The starting design is an antibody Fv modelled against a DUF433 domain-containing protein.

Target: MTFPRITIDPEVMGGAPCVRQSRVPVATLLAMMAEGMSVTDILTDLPFLDEEDLAEVLNFAADAVRDRAAR

Starting design: VH: QVQLVQSGAEVKKPGSSVKVSCKASGGSTSGLIFSWVRQAPGQGLEWMGGIIAIYDTTNYAQKFQGRVTITADESTSTAYMELSSLRSEDTAVYYCARVPRYLLYLPDLYFPYLTIWGQGTTVTVSS VL: QSALTQPASVSASPGQSITISCTGTSSDVGYGDFVSWYQQHPGKAPKLLIFDVNLRSSGVSHRFSGSKSGNTASLTISGLQAEDEADYYCASTTDDNKLVFGTGTKVTVL

Structure prediction before any mutation:
């Protein structure tokens, strides 16, 4: 699986996956969703993102969980 | 769409205080982080301070320390800025703005950028 | 904290590129990668253009780009258009978790 909207750079946030070229970690977006923030609420907070970014964050997390189980 | 709506214009005498409100609407009401910025006529932007509403944690620019009080009411999604001992040089437009909420999930809290701005509140201090 | 230093004004003809500097210290611009840029048209609230040195806010034209070297950040506007005539402010987070704005730059399109 490829995730063109997610960047993993050892020099950014200690290599944590971040959305786009930003310093916003995938894990942070997941935590916001887990708190019950809607797509609209998150995009208001981070207006440089779009719905497809959030969808890819979820797909990335799903892939990571699946890959962990297969290993 | 999320908006920040500020209270109306004020005319004040020197030595008095002003309290400006900033209500967030159209989005989630929890975990709001606000900043206050002013702009005197013909001058630049000046950060006054901010508040992390859920923790009731404030940080003030040194220039305003002791004169500014920033508060928030989570139940109404409203932030307030009160500036005391007003002088003529406090005549300005006062803006509230939102800081990204995702910063609550990072190890160090700070005010890196301002994403959504209120319409501004003109405060005129005249004798 | 002293304001970050920006040129008072910059002007150019339509289609040209301009660069606005924003100079601070090792305690703000030089401390981290938390520089932002705002555009303000007369009588309007500022609008976020660039954050984290070089990231464009949503809906901001690719003609706007940001960079930083040492204690100086830069905003570049390529392909200058009439609607780019406005005031521009940089801002930086400080090492004690405050925000400091630059002095502002008036951009004039000739």
């Amino acid at each position: 699986m490829t995730f063109p909207r997610i960047t993993i750079d050892p020099e950014v946030m200690g290599g944590a996956p971040c959305v786009r070229q930003s310093r916003v970690p995938v894990a942070t977006l997941l935590a916001m969703m887990a708190e019950g923030m809607s797509v609209t609420d998150i995009l208001t907070d981070l207006p440089f993102l779009d719905e497809e970014d959030l969808a890819e964050v979820l797909n990335f997390a799903a892939d990571a969980v699946r890959d962990r189980a297969a290993r | 769409q999320v908006q920040l709506v500020q209270s109306g214009a004020e005319v004040k005498k020197p030595g008095s205080s002003v309290k400006v409100s900033c209500k967030a609407s159209g989005g989630s009401t929890s975990g709001l982080i606000f900043s206050w910025v002013r702009q005197a006529p013909g001058q630049g932007l000046e950060w006054m301070g901010g508040i992390i509403a859920i923790y009731d944690t404030t940080n003030y620019a040194q220039k305003f320390q002791g004169r500014v009080t920033i508060t928030a009411d989570e139940s109404t999604s409203t932030a307030y800025m009160e500036l005391s001992s007003l002088r003529s040089e406090d005549t300005a437009v006062y803006y509230c703005a939102r800081v990204p909420r995702y910063l609550l999930y990072l190890p160090d809290l700070y005010f890196p950028y301002l994403t959504i701005w209120g319409q501004g509140t003109t405060v005129t201090v005249s004798s | 904290q002293s304001a970050l230093t920006q040129p008072a004004s910059v002007s150019a003809s339509p289609g040209q590129s301009i660069t606005i500097s924003c100079t601070g210290t090792s305690s703000d611009v030089g401390y981290g990668d938390f520089v932002s840029w705002y555009q303000q048209h007369p009588g309007k609230a500022p609008k976020l253009l660039i954050f984290d040195v070089n990231l464009r806010s949503s809906g901001v034209s690719h003609r706007f780009s940001g960079s930083k070297s040492g204690n100086t950040a830069s905003l570049t506007i390529s392909g200058l258009q009439a609607e780019d005539e406005a005031d521009y402010y940089c801002a930086s987070t400080t090492d004690d978790n405050k925000l400091v704005f630059g002095t502002g730059t008036k951009v004039t399109v000739l």

Numbering runs sequentially along each chain. In CDR-H3, VH Arg101, Tyr102 and Tyr105 lie against target helices that mix methionines with the acidic Glu35 and Asp45. CDR-H1 reaches target Asp41, while VL meets the target loops around Arg23 and Phe48. All structures and binding outcomes here are computed, and none has been measured.

## Mutant 1: VH S28W

VH Ser28, in CDR-H1, touches target Asp41 and hydrogen-bonds to it through the backbone. What does tryptophan do here?

The mutant is a far better predicted binder and becomes the running best. Trp28 keeps those contacts and spreads over target Glu35, Gly36 and Met37, though VH Tyr105 stops packing against Glu35. The broad ring probably buries surface that serine cannot reach.

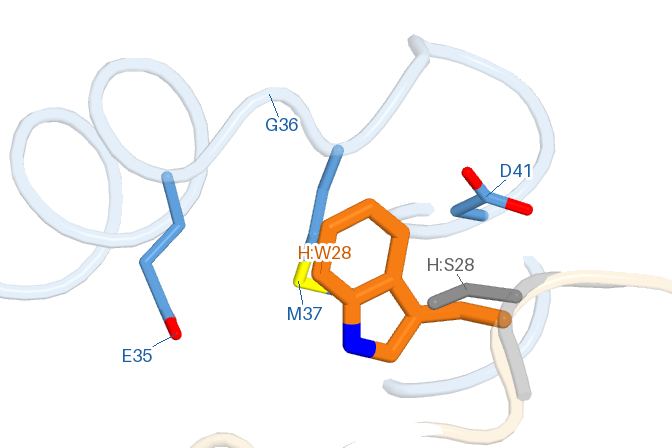
VH S28W, with the old side chain gray, the new one orange, and target Glu35, Gly36, Met37 and Asp41 blue. Only one of the repeated predictions is pictured each time, with dashes for its possible hydrogen bonds; the discussion ignores those that don't recur across predictions.

## Mutant 2: VH P100Y and Y102V

In CDR-H3, Pro100 grazes target Asp45. VH Tyr102 rests against target Val24, Thr28, Met32 and Leu46, its backbone bonding to Asp45. What happens when both change?

This is a far poorer predicted binder, and neither new residue can be placed reliably. Losing the aromatic ring or proline's rigidity could be responsible.

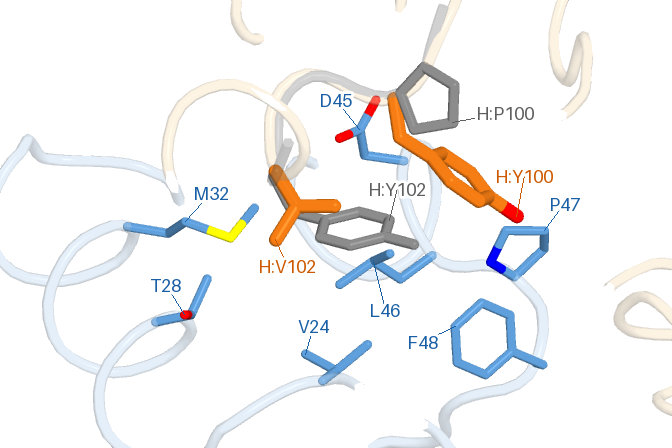
VH P100Y and Y102V with target residues including Val24, Met32 and Asp45.

## Mutant 3: VH W28T

VH Trp28 covers target Glu35, Gly36, Met37 and Asp41. How does threonine compare?

It makes a far poorer predicted binder. Thr28 adds a hydrogen bond to Asp41 but contacts nothing else, suggesting that coverage matters more than the extra bond.

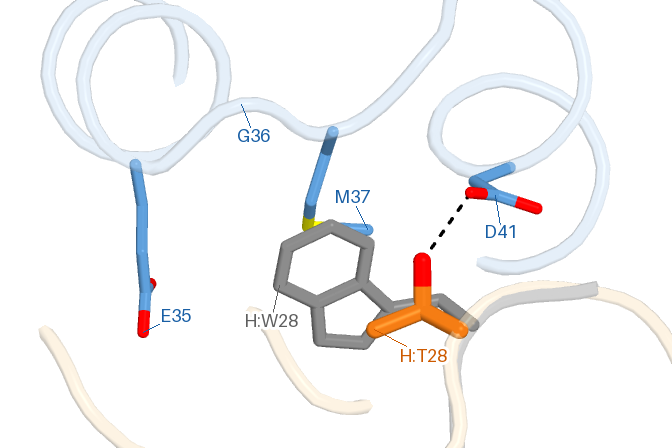
VH W28T with target Glu35, Gly36, Met37 and Asp41.

## Mutant 4: VH G27R

Gly27 of CDR-H1 only brushes target Asp41. What follows from putting arginine here?

The result is a poorer predicted binder. Arg27 forms a salt bridge with Asp41, but VH Trp28 loses its backbone bond to that residue. Glycine may permit the loop shape this bond needs.

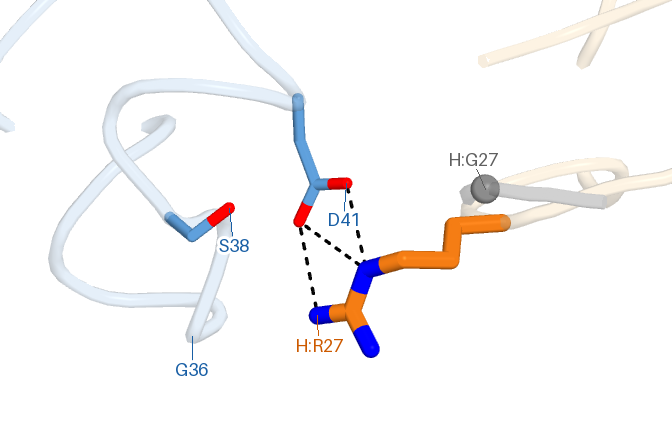
VH G27R with target Gly36, Ser38 and Asp41.

## Mutant 5: VL S57N

Ser57 of CDR-L2 lightly touches target Pro47. How does asparagine fare?

Predicted binding is about the same, so serine stays. Asn57 merely skims target Pro47 and Phe48, probably burying little.

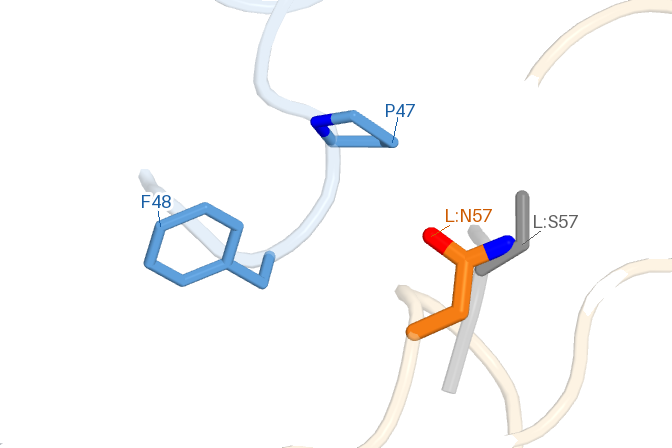
VL S57N with target Pro47 and Phe48.

## Mutant 6: VH W28K

The target patch under VH Trp28 includes the acids Glu35 and Asp41. What does lysine make of it?

The mutant is a far poorer predicted binder. Lys28 only hydrogen-bonds to the Glu35 backbone, while VH Tyr105 packs against Glu35 again. Positive charge apparently cannot replace the ring's surface.

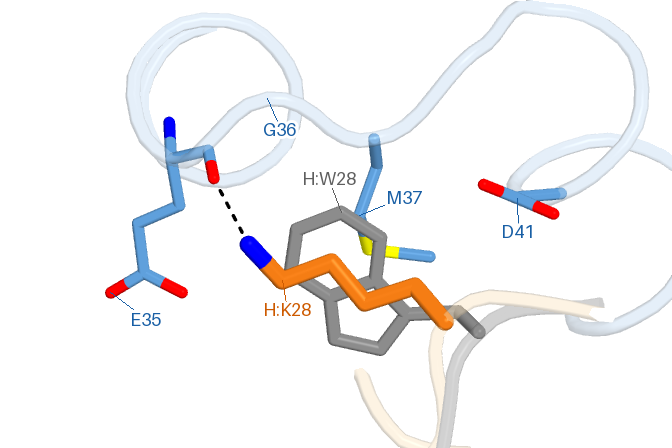
VH W28K with target Glu35, Gly36, Met37 and Asp41.

## Mutant 7: VL F51W

VL Phe51, a framework residue, lies against target Phe48. What does a larger aromatic do?

It gives a better predicted binder, and F51W joins VH S28W in the running best. Trp51 reaches target Leu46 and Pro47 as well as Phe48, likely covering this hydrophobic loop more fully.

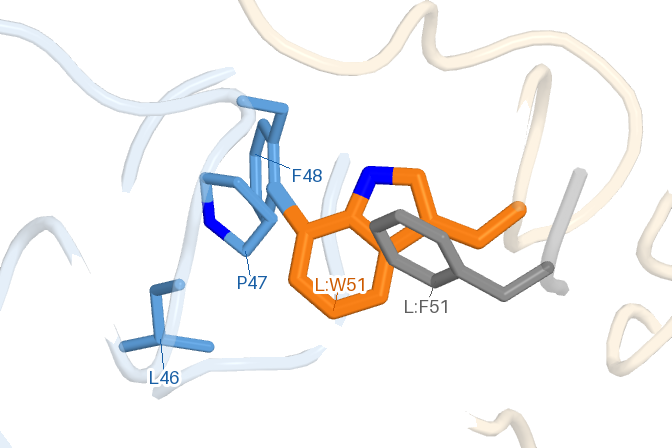
VL F51W with target Leu46, Pro47 and Phe48.

## Mutant 8: VH V99Y

Val99 of CDR-H3 scarcely meets target Asp45. What if it becomes tyrosine?

A poorer predicted binder results. Tyr99 finds no lasting target contact, and VL Trp51 loses target Pro47, although VH Arg98 gains a salt bridge to Asp45. The added bulk may displace its neighbours.

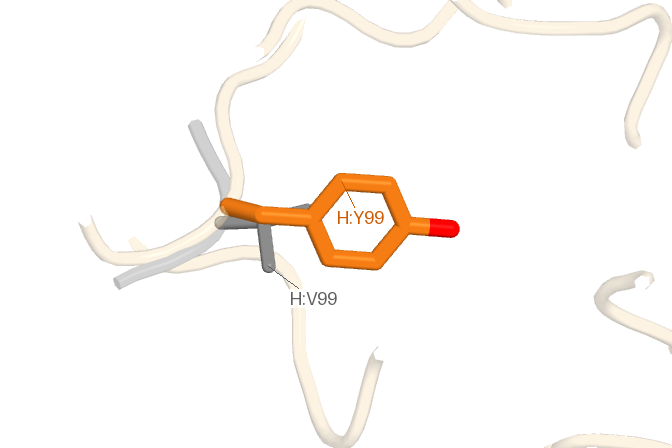
VH V99Y, with no target residue close enough to draw.

## Mutant 9: VH W28N

VH Trp28 spans target Glu35 to Met37, plus Asp41. How does a small amide compare?

Asparagine yields a far poorer predicted binder. Its placement is uncertain, but the outcome fits the idea that this site needs a broad side chain.

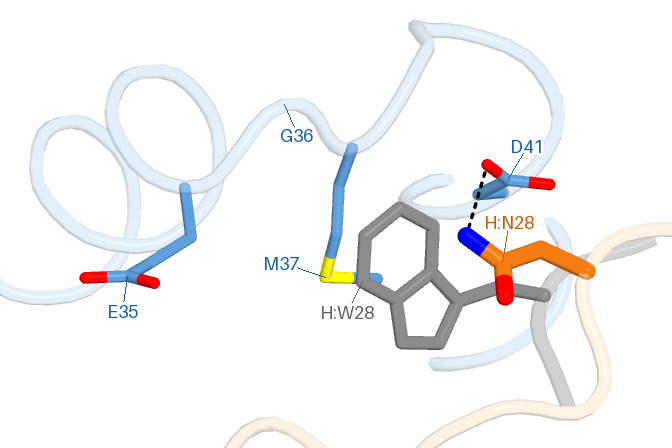
VH W28N with target Glu35, Gly36, Met37 and Asp41.

## Mutant 10: VH P100K

VH Pro100 makes only glancing contact with target Asp45. What does lysine do beside that acid?

This mutant is a far poorer predicted binder, with no dependable position for Lys100. Since proline touches so little, its role may be to shape CDR-H3.

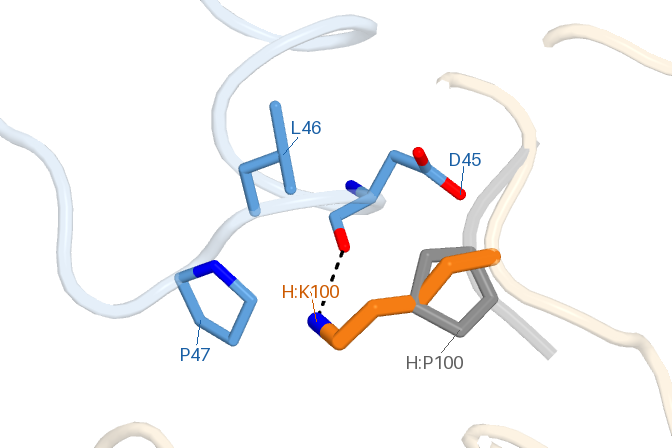
VH P100K with target Asp45, Leu46 and Pro47.

## Mutant 11: VH L106T

Leu106 of CDR-H3 rests on target Pro25. What happens with the smaller, polar threonine?

Predicted binding hardly changes, and leucine is retained. Thr106 has no stable target contact, so the Pro25 contact seems to contribute little.

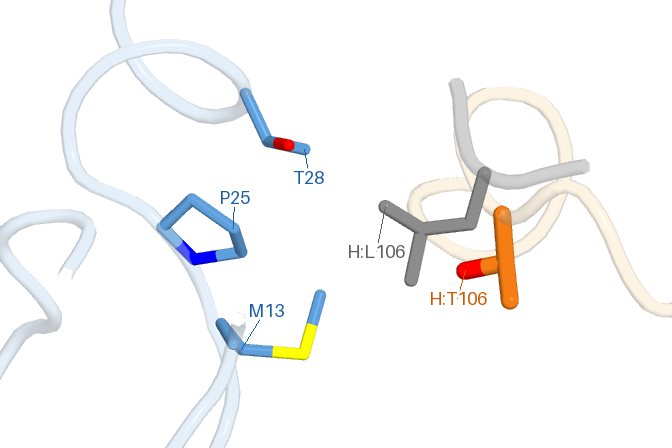
VH L106T with target Met13, Pro25 and Thr28.

## Mutant 12: VH P100R and I116K

In CDR-H3, Pro100 and Ile116 graze target Asp45 and Thr44, respectively. What comes of making both basic?

The pair makes a far poorer predicted binder, with neither residue confidently located. Proline loss could suffice, as P100K suggests, leaving the effect of I116K unknown.

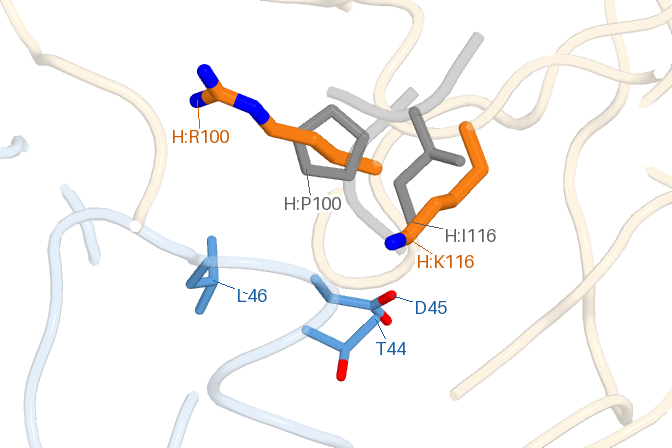
VH P100R and I116K with target Thr44, Asp45 and Leu46.

## Mutant 13: VH G27I and R101L

VH Gly27 brushes target Asp41. VH Arg101 forms a salt bridge with target Glu35, touches Met37 and bonds through its backbone to Asp45. How do hydrophobic replacements fare?

They produce a far poorer predicted binder. Ile27 still only brushes Asp41, while Leu101 holds Asp45 but loses Glu35 and Met37. Packing shifts elsewhere too, with VH Thr115 and VL Trp51 leaving target Pro47. The missing salt bridge is a plausible cause, but neither edit is tested alone.

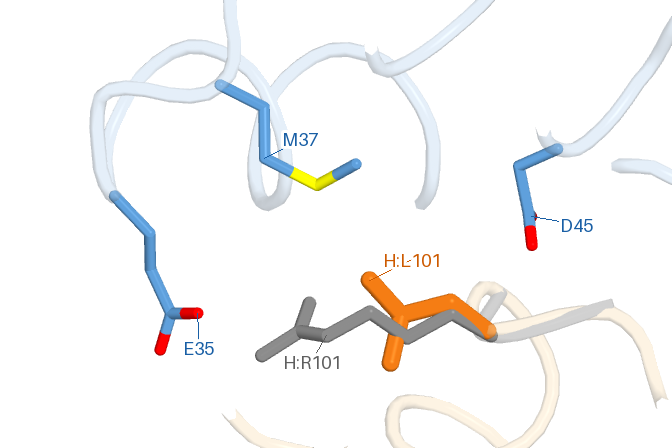
VH R101L with target Glu35, Met37 and Asp45.

## Mutant 14: VL R56A

Arg56 of CDR-L2 just reaches target Phe48. What does trimming it to alanine do?

The mutant is a comparable predicted binder and is not kept. Ala56 also grazes Phe48, so the long side chain appears dispensable.

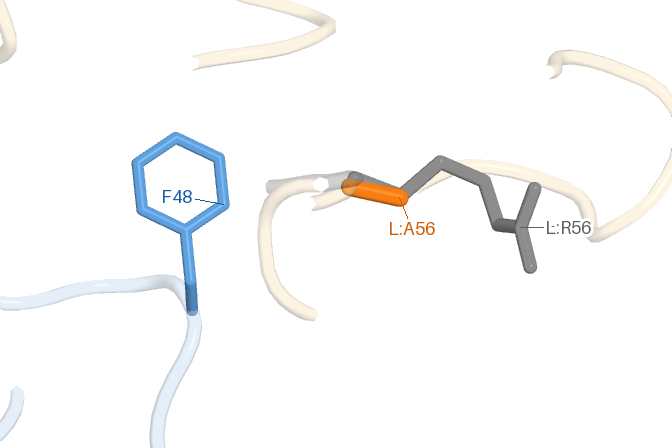
VL R56A with target Phe48.

## Mutant 15: VL D52E and S57I

In CDR-L2, Asp52 skims target Ser22 and Arg23, and Ser57 skims target Pro47. What happens when both grow?

This is a far better predicted binder, and both edits enter the running best. Glu52 packs against Ser22 and Arg23 and hydrogen-bonds to the Arg23 backbone. Ile57 settles on Pro47, and VL Ser58 gains hydrogen bonds to the target backbone at Pro47 and Leu49. Longer reach and hydrophobic packing may both help, though their shares cannot be separated.

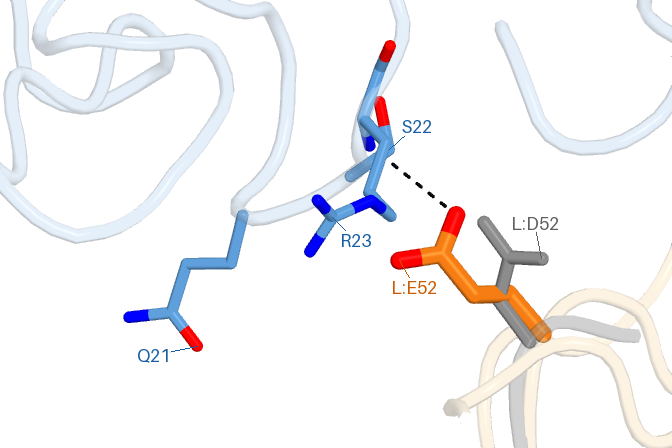
VL D52E with target Gln21, Ser22 and Arg23.

## Mutant 16: VH D56G

Asp56 of CDR-H2 has no consistent target contact. What does glycine do here?

It leaves predicted binding much the same, and the running best stands. Gly56 does not engage the target either, which probably explains the result.

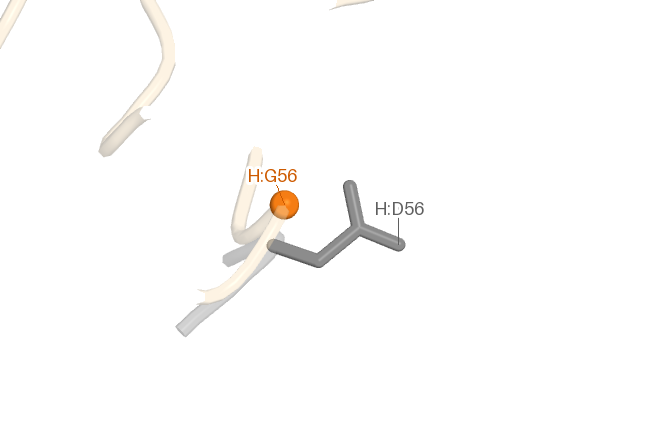
VH D56G, with no target residue near enough to show.

## Mutant 17: VH Y105H

VH Tyr105 lies on target Thr28, Ala31 and Met32 and hydrogen-bonds to Glu35. How does histidine compare?

The two are similar predicted binders, so tyrosine stays. His105 trades packing against Met32 for Glu35 and keeps the other contacts, suggesting that either polar ring serves.

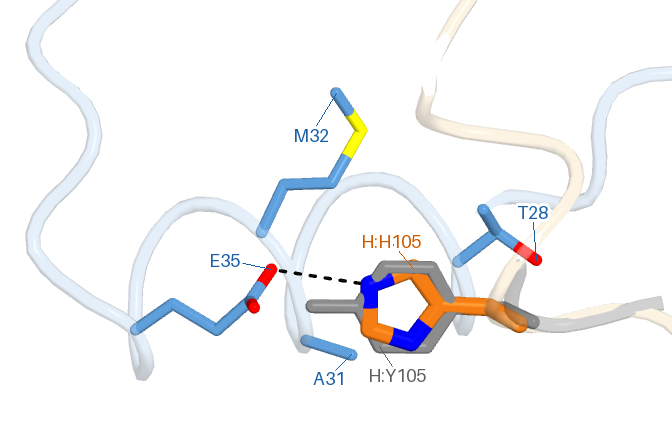
VH Y105H with target Thr28, Ala31, Met32 and Glu35.

## The final design

The overall best is mutant 15, carrying VH S28W with VL F51W, D52E and S57I. It is a far better predicted binder than the start, with a confidently modelled interface.

Final design: VH: QVQLVQSGAEVKKPGSSVKVSCKASGGWTSGLIFSWVRQAPGQGLEWMGGIIAIYDTTNYAQKFQGRVTITADESTSTAYMELSSLRSEDTAVYYCARVPRYLLYLPDLYFPYLTIWGQGTTVTVSS VL: QSALTQPASVSASPGQSITISCTGTSSDVGYGDFVSWYQQHPGKAPKLLIWEVNLRISGVSHRFSGSKSGNTASLTISGLQAEDEADYYCASTTDDNKLVFGTGTKVTVL

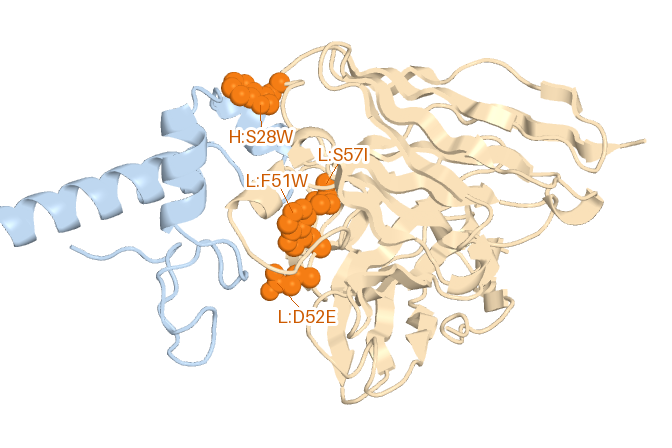
The final complex, with the target pale blue, the binder pale orange and side chains that differ from the start as orange spheres.

## What this target wants

The predictions favor broad aromatic surfaces: tryptophan at VH 28, over the target patch around Met37, and at VL 51, over target Leu46 to Phe48. They also favor VL Glu52 and Ile57 as a pair, reaching target Arg23 and Pro47.

In the modelled CDR-H3, basic Arg101 pairs with target Glu35 and aromatic Tyr102 covers a largely hydrophobic patch, though neither is changed alone. VH 105 accepts tyrosine or histidine, and VH 106, VH 56 and VL 56 tolerate the smaller residues tried.

The predictions argue against small or flexible polar residues at VH 28, added bulk at VH 99, and replacing VH Pro100 or Gly27. They also discourage adding positive charge simply because target acids lie nearby, since every mutant that does so is a poorer predicted binder.